# Redesigning a nanobody against a Maritalea fatty acid metabolism regulator

The target was the fatty acid metabolism regulator protein from Maritalea: MPRPNMSAKRIPQILDAAMLVFARNGLQSARLEEVALAAGVSKATIYLYFKSKDDLIAALMKRFFEQNMDVLQHLRLTKGDFRTILTDWVDQTEEMLSENKIFVAIGLEFYSYAGRNEAARKMVHGFFVEFRCILTEMIEQALSTRGQSTAPASDIAFGLMSLFEGSNVLGALFNWDTKMYRQVQTNMGYLLDGAGL

The starting nanobody, numbered sequentially along its chain, was: QVQLQESGGGLVQAGGSLRLSCAKSGRTYRGTAMGWFRQAPGKEREFVAAISWSGSRTNYADSVKGRFTILRDKGMNTAYLQMNSLEPEDTAVYYCAANYLSTMTEETVKFWGQGTQVTVSS

In silico complex, binder last:
């Protein structure tokens, strides 16, 4: 087993390299030799920390979804008008994704991998269950503040989730630019208007 | 985890200029907006400037508009605050901030730096 101080340095180093290699070459085609080269370590060094390519993929997915969950938790705790918060978050995400399409590509690779790996599937499922839960809580608070029934909150949350995820898939498949992401803002507006938000 | 390190503070004469830098380290798969707050002695920490992840949008406190410019270099994960026409009232500890939202308040900032002192003498 590697010593703890070496793990604290090597694991992030290897995961950063794996992120780039897997996004560029795809999860199926990418080789541990390529990750080793990109990380500046030997393939034997990778095996000290990750027993297989699948183990490395799982670790990278865990880090990826934990960071996205951290963003969602921060949004949940942010005080202010729900529509303003959500619009700001979408604007930031649109700018990021239009400049860094590698993040969209790796996300789609993870979804594909989840179709053939039970642990990965549970991780992705758990993330989206929690995503919906967080949005539902925020929408419930917004509706309640407006004196409206909170009964539709979970359905509204799912609609927003579907819009965001569908837009990411279509953007990746059609190689759309920032104009497509502005359509997300427009359609989000229609959905929120219809919900009384 | 994200860490922010400020540099470039110091002592400057009124009318002078300083450039603050903030290096963001740590890995995220989502970009952050970056910004600056300041706290003068005996006062609440106040917003100074913010810049979106891509650098395409900026926002400034009215008190610094036209004198301060926020810039960023995504390749280096660094934000800069160019401060011109400095006044004694600009004396404060300047804090780098990073957030998943481009709108920043004391309550909404996710990540804070440790601060760097700027002193503007008469």
């Amino acid at each position: 087993m590697p010593r703890p101080n070496m793990s604290a340095k090597r694991i992030p180093q290897i995961l950063d390299a794996a992120m780039l290699v897997f996004a560029r070459n795809g999860l199926q085609s990418a080789r541990l030799e390529e990750v080793a080269l990109a990380a500046g370590v030997s393939k034997a060094t990778i095996y000290l920390y990750f027993k297989s390519k699948d183990d490395l993929i799982a670790a990278l997915m865990k880090r990826f979804f934990e960071q996205n969950m951290d963003v969602l938790q921060h949004l949940r705790l942010t005080k202010g008008d729900f529509r303003t918060i959500l619009t700001d978050w979408v604007d930031q995400t649109e700018e990021m994704l239009s400049e860094n399409k590698i993040f969209v590509a790796i996300g789609l690779e993870f979804y594909s991998y989840a179709g053939r790996n039970e642990a990965a599937r549970k991780m992705v499922h758990g993330f989206f269950v929690e995503f919906r839960c967080i949005l539902t809580e925020m929408i419930e608070q917004a509706l309640s503040t407006r004196g409206q029934s909170t009964a539709p909150a979970s359905d509204i949350a799912f609609g927003l989730m579907s819009l965001f995820e569908g837009s990411n898939v279509l953007g990746a498949l059609f190689n759309w630019d920032t104009k497509m992401y502005r359509q997300v803002q427009t359609n989000m507006g229609y959905l929120l208007d219809g919900a009384g938000l | 985890q994200v860490q922010l390190q400020e540099s470039g503070g110091g002592l400057v004469q009124a009318g002078g200029s300083l450039r603050l830098s903030c290096a963001k380290s740590g890995r995220t798969y989502r970009g952050t907006a970056m910004g600056w707050f300041r706290q003068a002695p005996g006062k609440e920490r106040e917003f100074v400037a913010a810049i979106s992840w891509s650098g395409s949008r900026t926002n400034y406190a009215d008190s610094v508009k036209g004198r301060f410019t926020i810039l960023r270099d995504k390749g280096m994960n660094t934000a800069y605050l160019q401060m011109n026409s400095l006044e004694p009232e600009d004396t404060a500890v300047y804090y780098c901030a990073a957030n998943y939202l481009s709108t920043m308040t004391e309550e909404t900032v996710k990540f804070w730096g440790q601060g760097t002192q700027v002193t503007v003498s008469s």

All structures and binding effects here are model predictions, and experiments might show something different.

Mutant 1. Swapping in A33R+R57S+Y100H+L101F left the nanobody a far weaker predicted binder than the starting design. Beforehand, its R57 had formed a salt bridge with target E95. In CDR3, Y100 had hydrogen-bonded to target D70, and L101 had rested against target L75, D88 and W89. The mutant could not be placed reliably on the target, and no single substitution could be blamed.

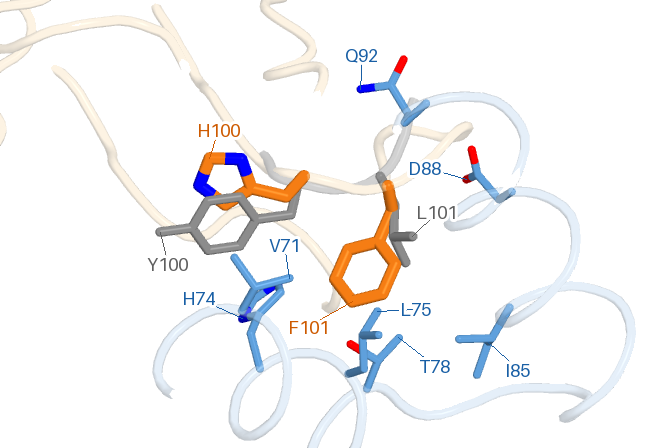
L101F+Y100H laid onto the earlier design's pose near target V71, H74, L75 and D88, with old side chains gray, new ones orange and target residues blue. Dashes in these pictures mark polar contacts in a single prediction; the text follows the consensus of the predictions, so the two can differ.

Mutant 2. For Y29F+W53Y+S54R+S102L, predicted affinity was higher than for the starting design. In CDR2, R54 added a salt bridge to target E99, a natural pairing on this acidic stretch of helix. Binder F29 and Y53 covered less of the target than their predecessors, while L102 lost serine's side-chain hydrogen bond to target D88 but kept the backbone one. The credit could not be divided, and all four substitutions were carried forward.

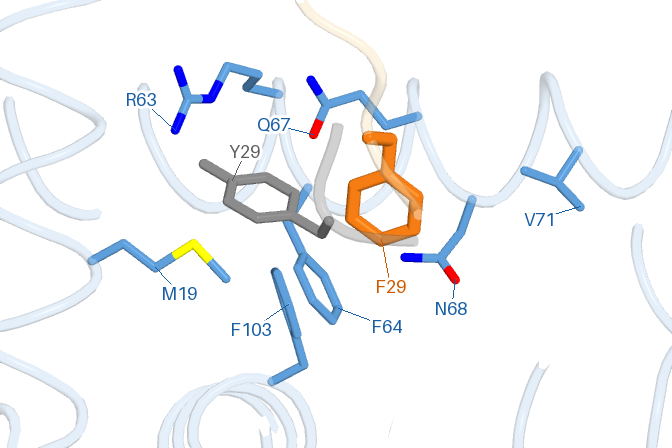
Y29F near target M19, F64, Q67 and N68.

Mutant 3. With Y53W, the modelled interaction was about as strong as in the best design so far. Either ring lay against target E95 and M96, with a backbone hydrogen bond to E95. The larger tryptophan apparently offered nothing extra, and tyrosine stayed.

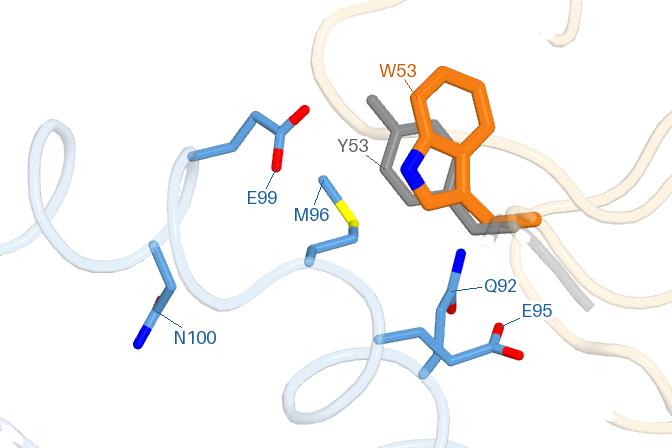
Y53W beside target E95, M96 and E99.

Mutant 4. The binder was altered by S52T+R54S+G55Y+L102V, and its predicted grip loosened sharply. Binder S52 and R54 had both hydrogen-bonded to target E95, which G55 only grazed. Replacing a flexible glycine with tyrosine may have distorted CDR2, but with four changes and no trustworthy model of the complex, that remained a guess.

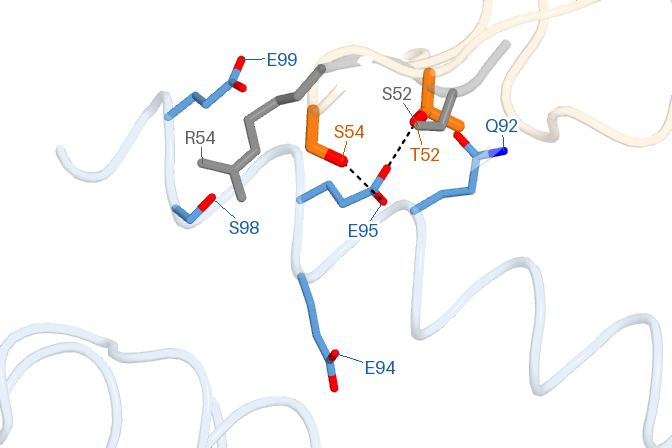
R54S+S52T near target E94, E95 and E99.

Mutant 5. With R54S alone, the binder was predicted to track the best design so far closely. Serine gave up the salt bridge to target E99 but made a side-chain hydrogen bond to target E95. The bridge therefore seemed dispensable, and R54S by itself did not account for mutant 4. Arginine was retained.

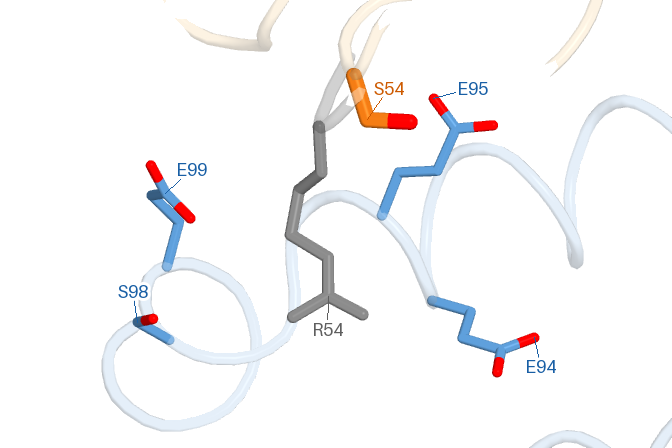
R54S beside target E95 and E99.

Mutant 6. Introducing L102Q made the nanobody a far weaker predicted binder, with no dependable bound structure. Leucine had bonded to target D88 through the backbone, which glutamine could also do in principle. Polar serine had been accommodated here too, so neither the contacts nor polarity alone explained the drop.

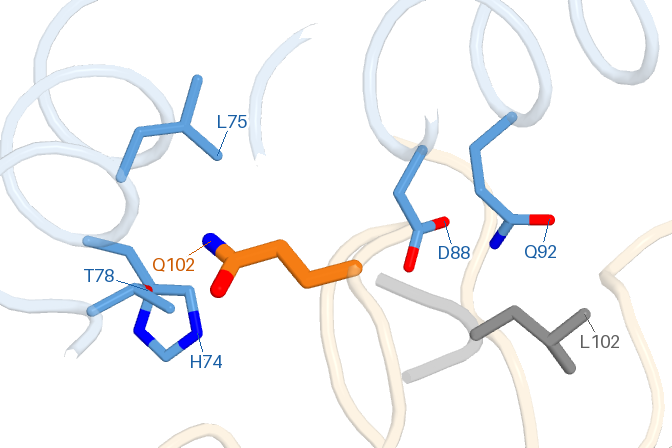
L102Q laid onto the earlier design's pose near target T78, D88 and Q92.

Mutant 7. For Y100P, computed affinity was similar to that of the best design so far. Proline lost the hydrogen bond to target D70 and the contact with V71, but still lay against target H74 and kept a backbone bond to Q92. New backbone hydrogen bonds involving CDR1 and CDR2 may have compensated. Tyrosine stayed.

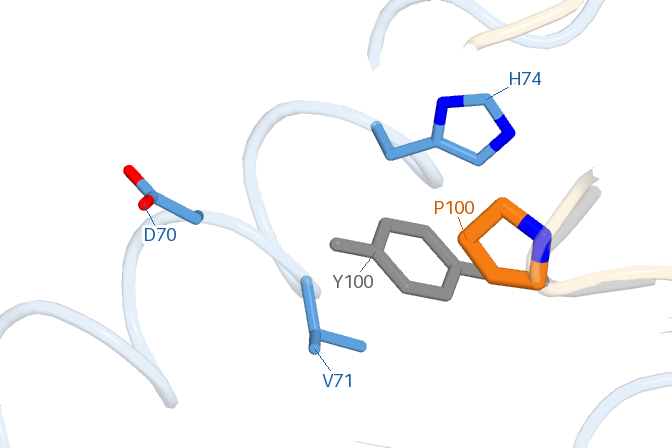
Y100P beside target D70, V71 and H74.

Mutant 8. In the K110T mutant, the modelled interaction was weakened. Lysine had formed a salt bridge with target D70 and leaned on target H74, whereas the short, neutral threonine only brushed H74. Binder Y100 also lost its hydrogen bond to D70. This suggested that a long, positive side chain suited position 110.

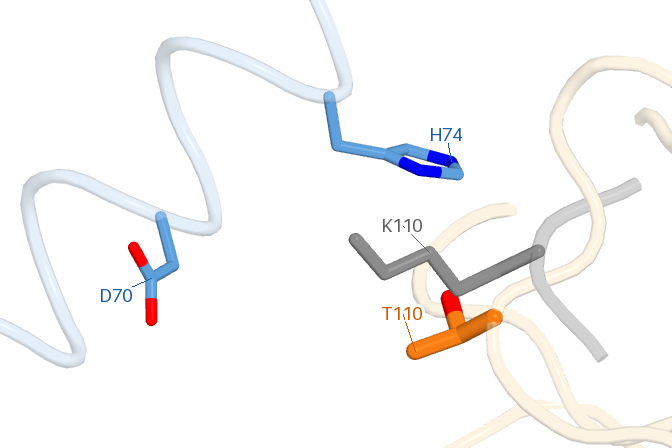
K110T beside target D70 and H74.

Mutant 9. The binder was changed by Y100Q, and its predicted hold loosened. Glutamine kept contact with target V71 and Q92 but lost both the bond to D70 and the packing against H74. Since proline had shed the D70 bond at no net cost, H74 was the likelier explanation, although contacts elsewhere also shifted.

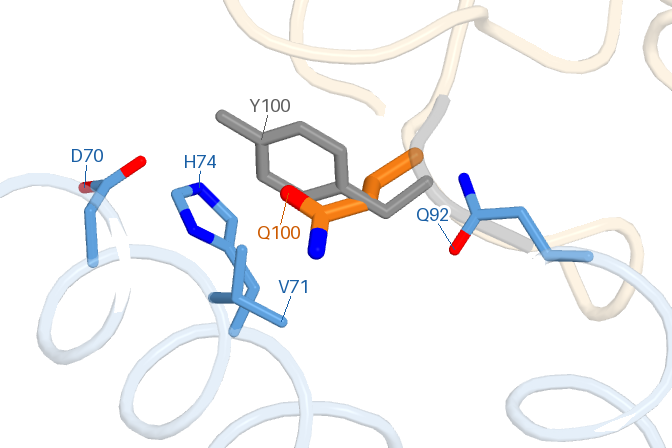
Y100Q among target D70, V71, H74 and Q92.

Mutant 10. With T103N included, the nanobody was predicted to outbind the best design so far. Threonine had hydrogen-bonded to target D88 through both side chain and backbone, and asparagine kept only the backbone bond. The contacts did not explain the gain, but T103N was carried forward.

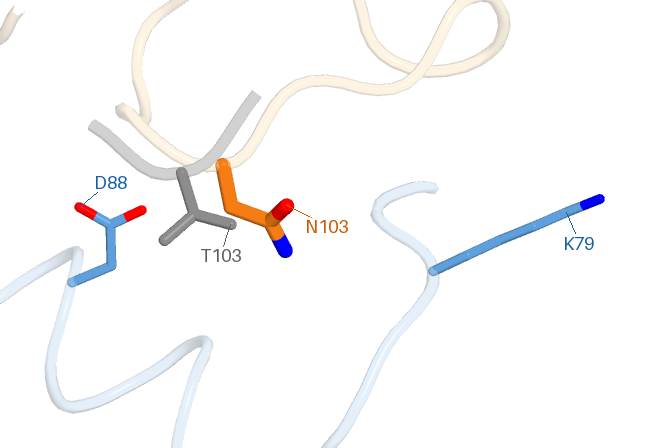
T103N near target K79 and D88.

Mutant 11. Swapping in R27S+F29L+A33L+T108R left a far weaker predicted binder. In CDR1, R27 had paired with target D16, and F29 had nestled against target Q67, N68, V71 and F103. Binder T108 had touched target H74 and T78. Losing the charge pair or the aromatic ring could have hurt, but no convincing complex emerged and the substitutions were not separated.

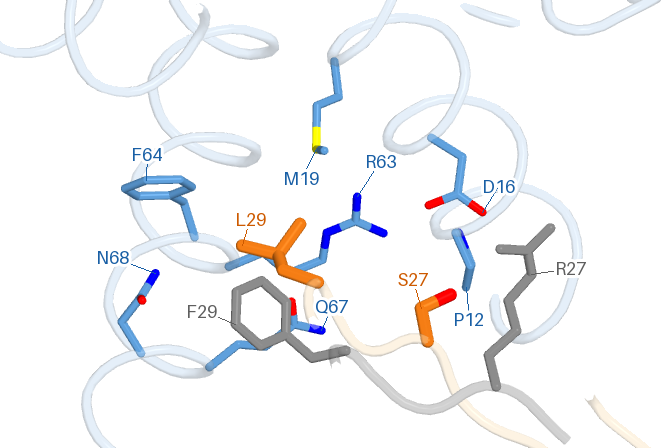
F29L+R27S near target D16, M19, F64 and Q67.

Mutant 12. For R30S, predicted affinity was higher than for the best design so far. Arginine had reached target V71, W89 and M96 and hydrogen-bonded to T93, while serine hardly met the target. Next door, however, binder F29 traded its contact with target N68 for M19, R63 and a backbone bond to Q67. Removing a bulky charge from largely hydrophobic surroundings may have let CDR1 settle better. R30S was kept.

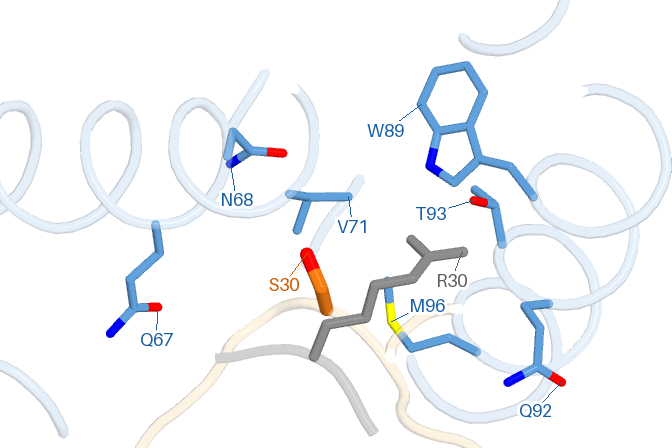
R30S near target V71, W89, T93 and M96.

Mutant 13. In the N103R mutant, the computed interaction was greatly weakened. Arginine kept the backbone bond to target D88 and even added a hydrogen bond to the backbone of target K79, so the contacts gave no clear reason. Confining a long, positive side chain near that lysine may have cost more than the new bond returned.

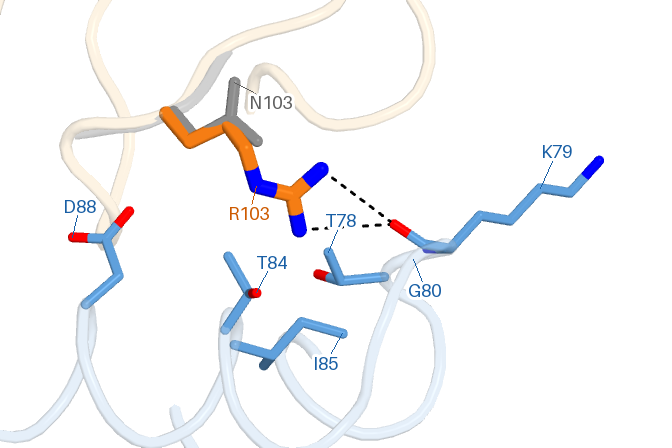
N103R near target T78, K79 and D88.

Mutant 14. The binder received N99L, and its predicted grip loosened drastically. Asparagine had hydrogen-bonded to target H74, which the similarly sized but nonpolar leucine side chain cannot do. That loss was a plausible cause, though the mutant's position on the target was too uncertain to check.

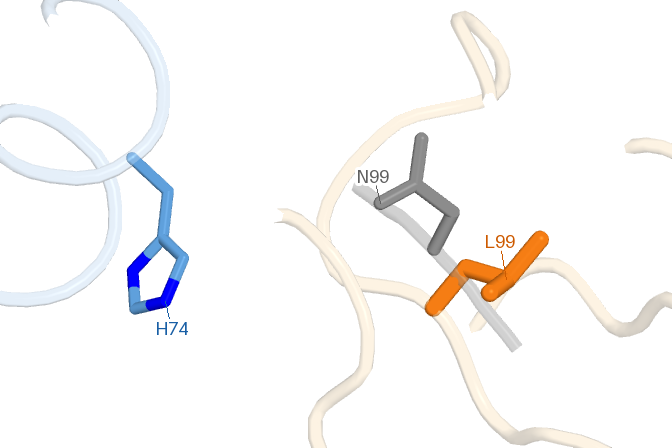
N99L beside target H74.

Mutant 15. With S30F+T32D+Y53W+R54S included, the binder was expected to fall far short of the best design so far. Its Y53 and R54 had made a web of contacts around target E95 and E99, and no reliable arrangement was found for the mutant. Y53W and R54S had each been neutral in an earlier design, so suspicion fell on the bulk of F30 or the charge of D32 near an acidic helix. Neither was tested alone.

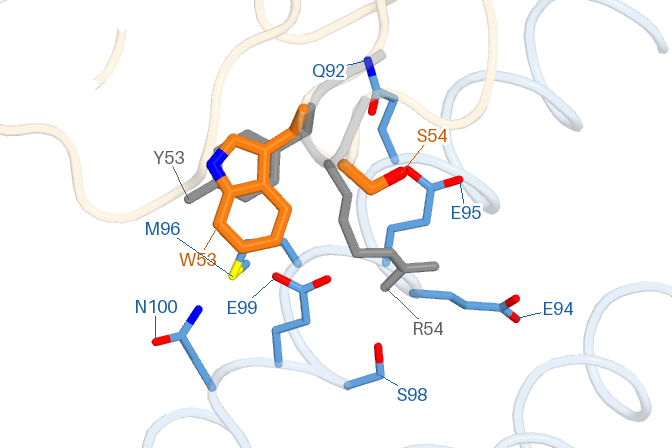
Y53W+R54S near target E94, E95, M96 and E99.

Mutant 16. Swapping in T108N made the nanobody a stronger predicted binder. Asparagine preserved the backbone bond to target H74, packed against T78 and added a hydrogen bond to the backbone of K79. Its amide reaches farther than threonine's hydroxyl, which probably helped it engage this target loop. The substitution was kept.

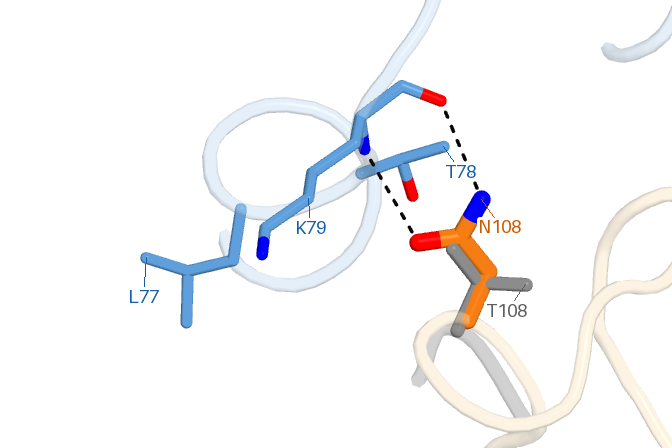
T108N beside target L77, T78 and K79.

Mutant 16 was the best design overall, with far better predicted binding than the start. It carried Y29F+R30S+W53Y+S54R+S102L+T103N+T108N, and its interface was modelled with confidence.

Its sequence was: QVQLQESGGGLVQAGGSLRLSCAKSGRTFSGTAMGWFRQAPGKEREFVAAISYRGSRTNYADSVKGRFTILRDKGMNTAYLQMNSLEPEDTAVYYCAANYLLNMTEENVKFWGQGTQVTVSS

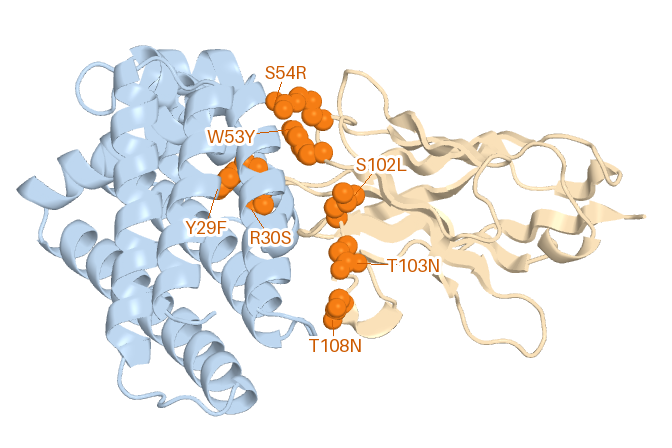
The final complex, with the target pale blue, the binder pale orange and side chains that differ from the start as orange spheres.

The predictions favored a binder whose CDR3 surrounded target H74, with a hydrogen-bonding side chain at 99, a ring at 100 (tyrosine or proline) and a lysine at 110 to pair with target D70. Binder L101 supplied hydrophobic contact with target L75 and W89, while positions 102 and 103 held target D88 through backbone bonds. Asparagine was preferred to threonine at both 103 and 108.

In CDR2, the favored design met target E95 with small hydroxyl side chains at 52 and 56 and an arginine at 57. Position 53 accepted tyrosine or tryptophan, and 54 accepted arginine or serine. CDR1 did best with an aromatic residue at 29 against target M19, F64 and F103, and a small serine at 30.

The predictions argued against glutamine at binder positions 100 or 102, leucine at 99, arginine at 103 and threonine at 110. Extra contacts alone were a poor guide: arginines at 30 and 103 touched more of the target, yet smaller, neutral residues gave better predicted binding.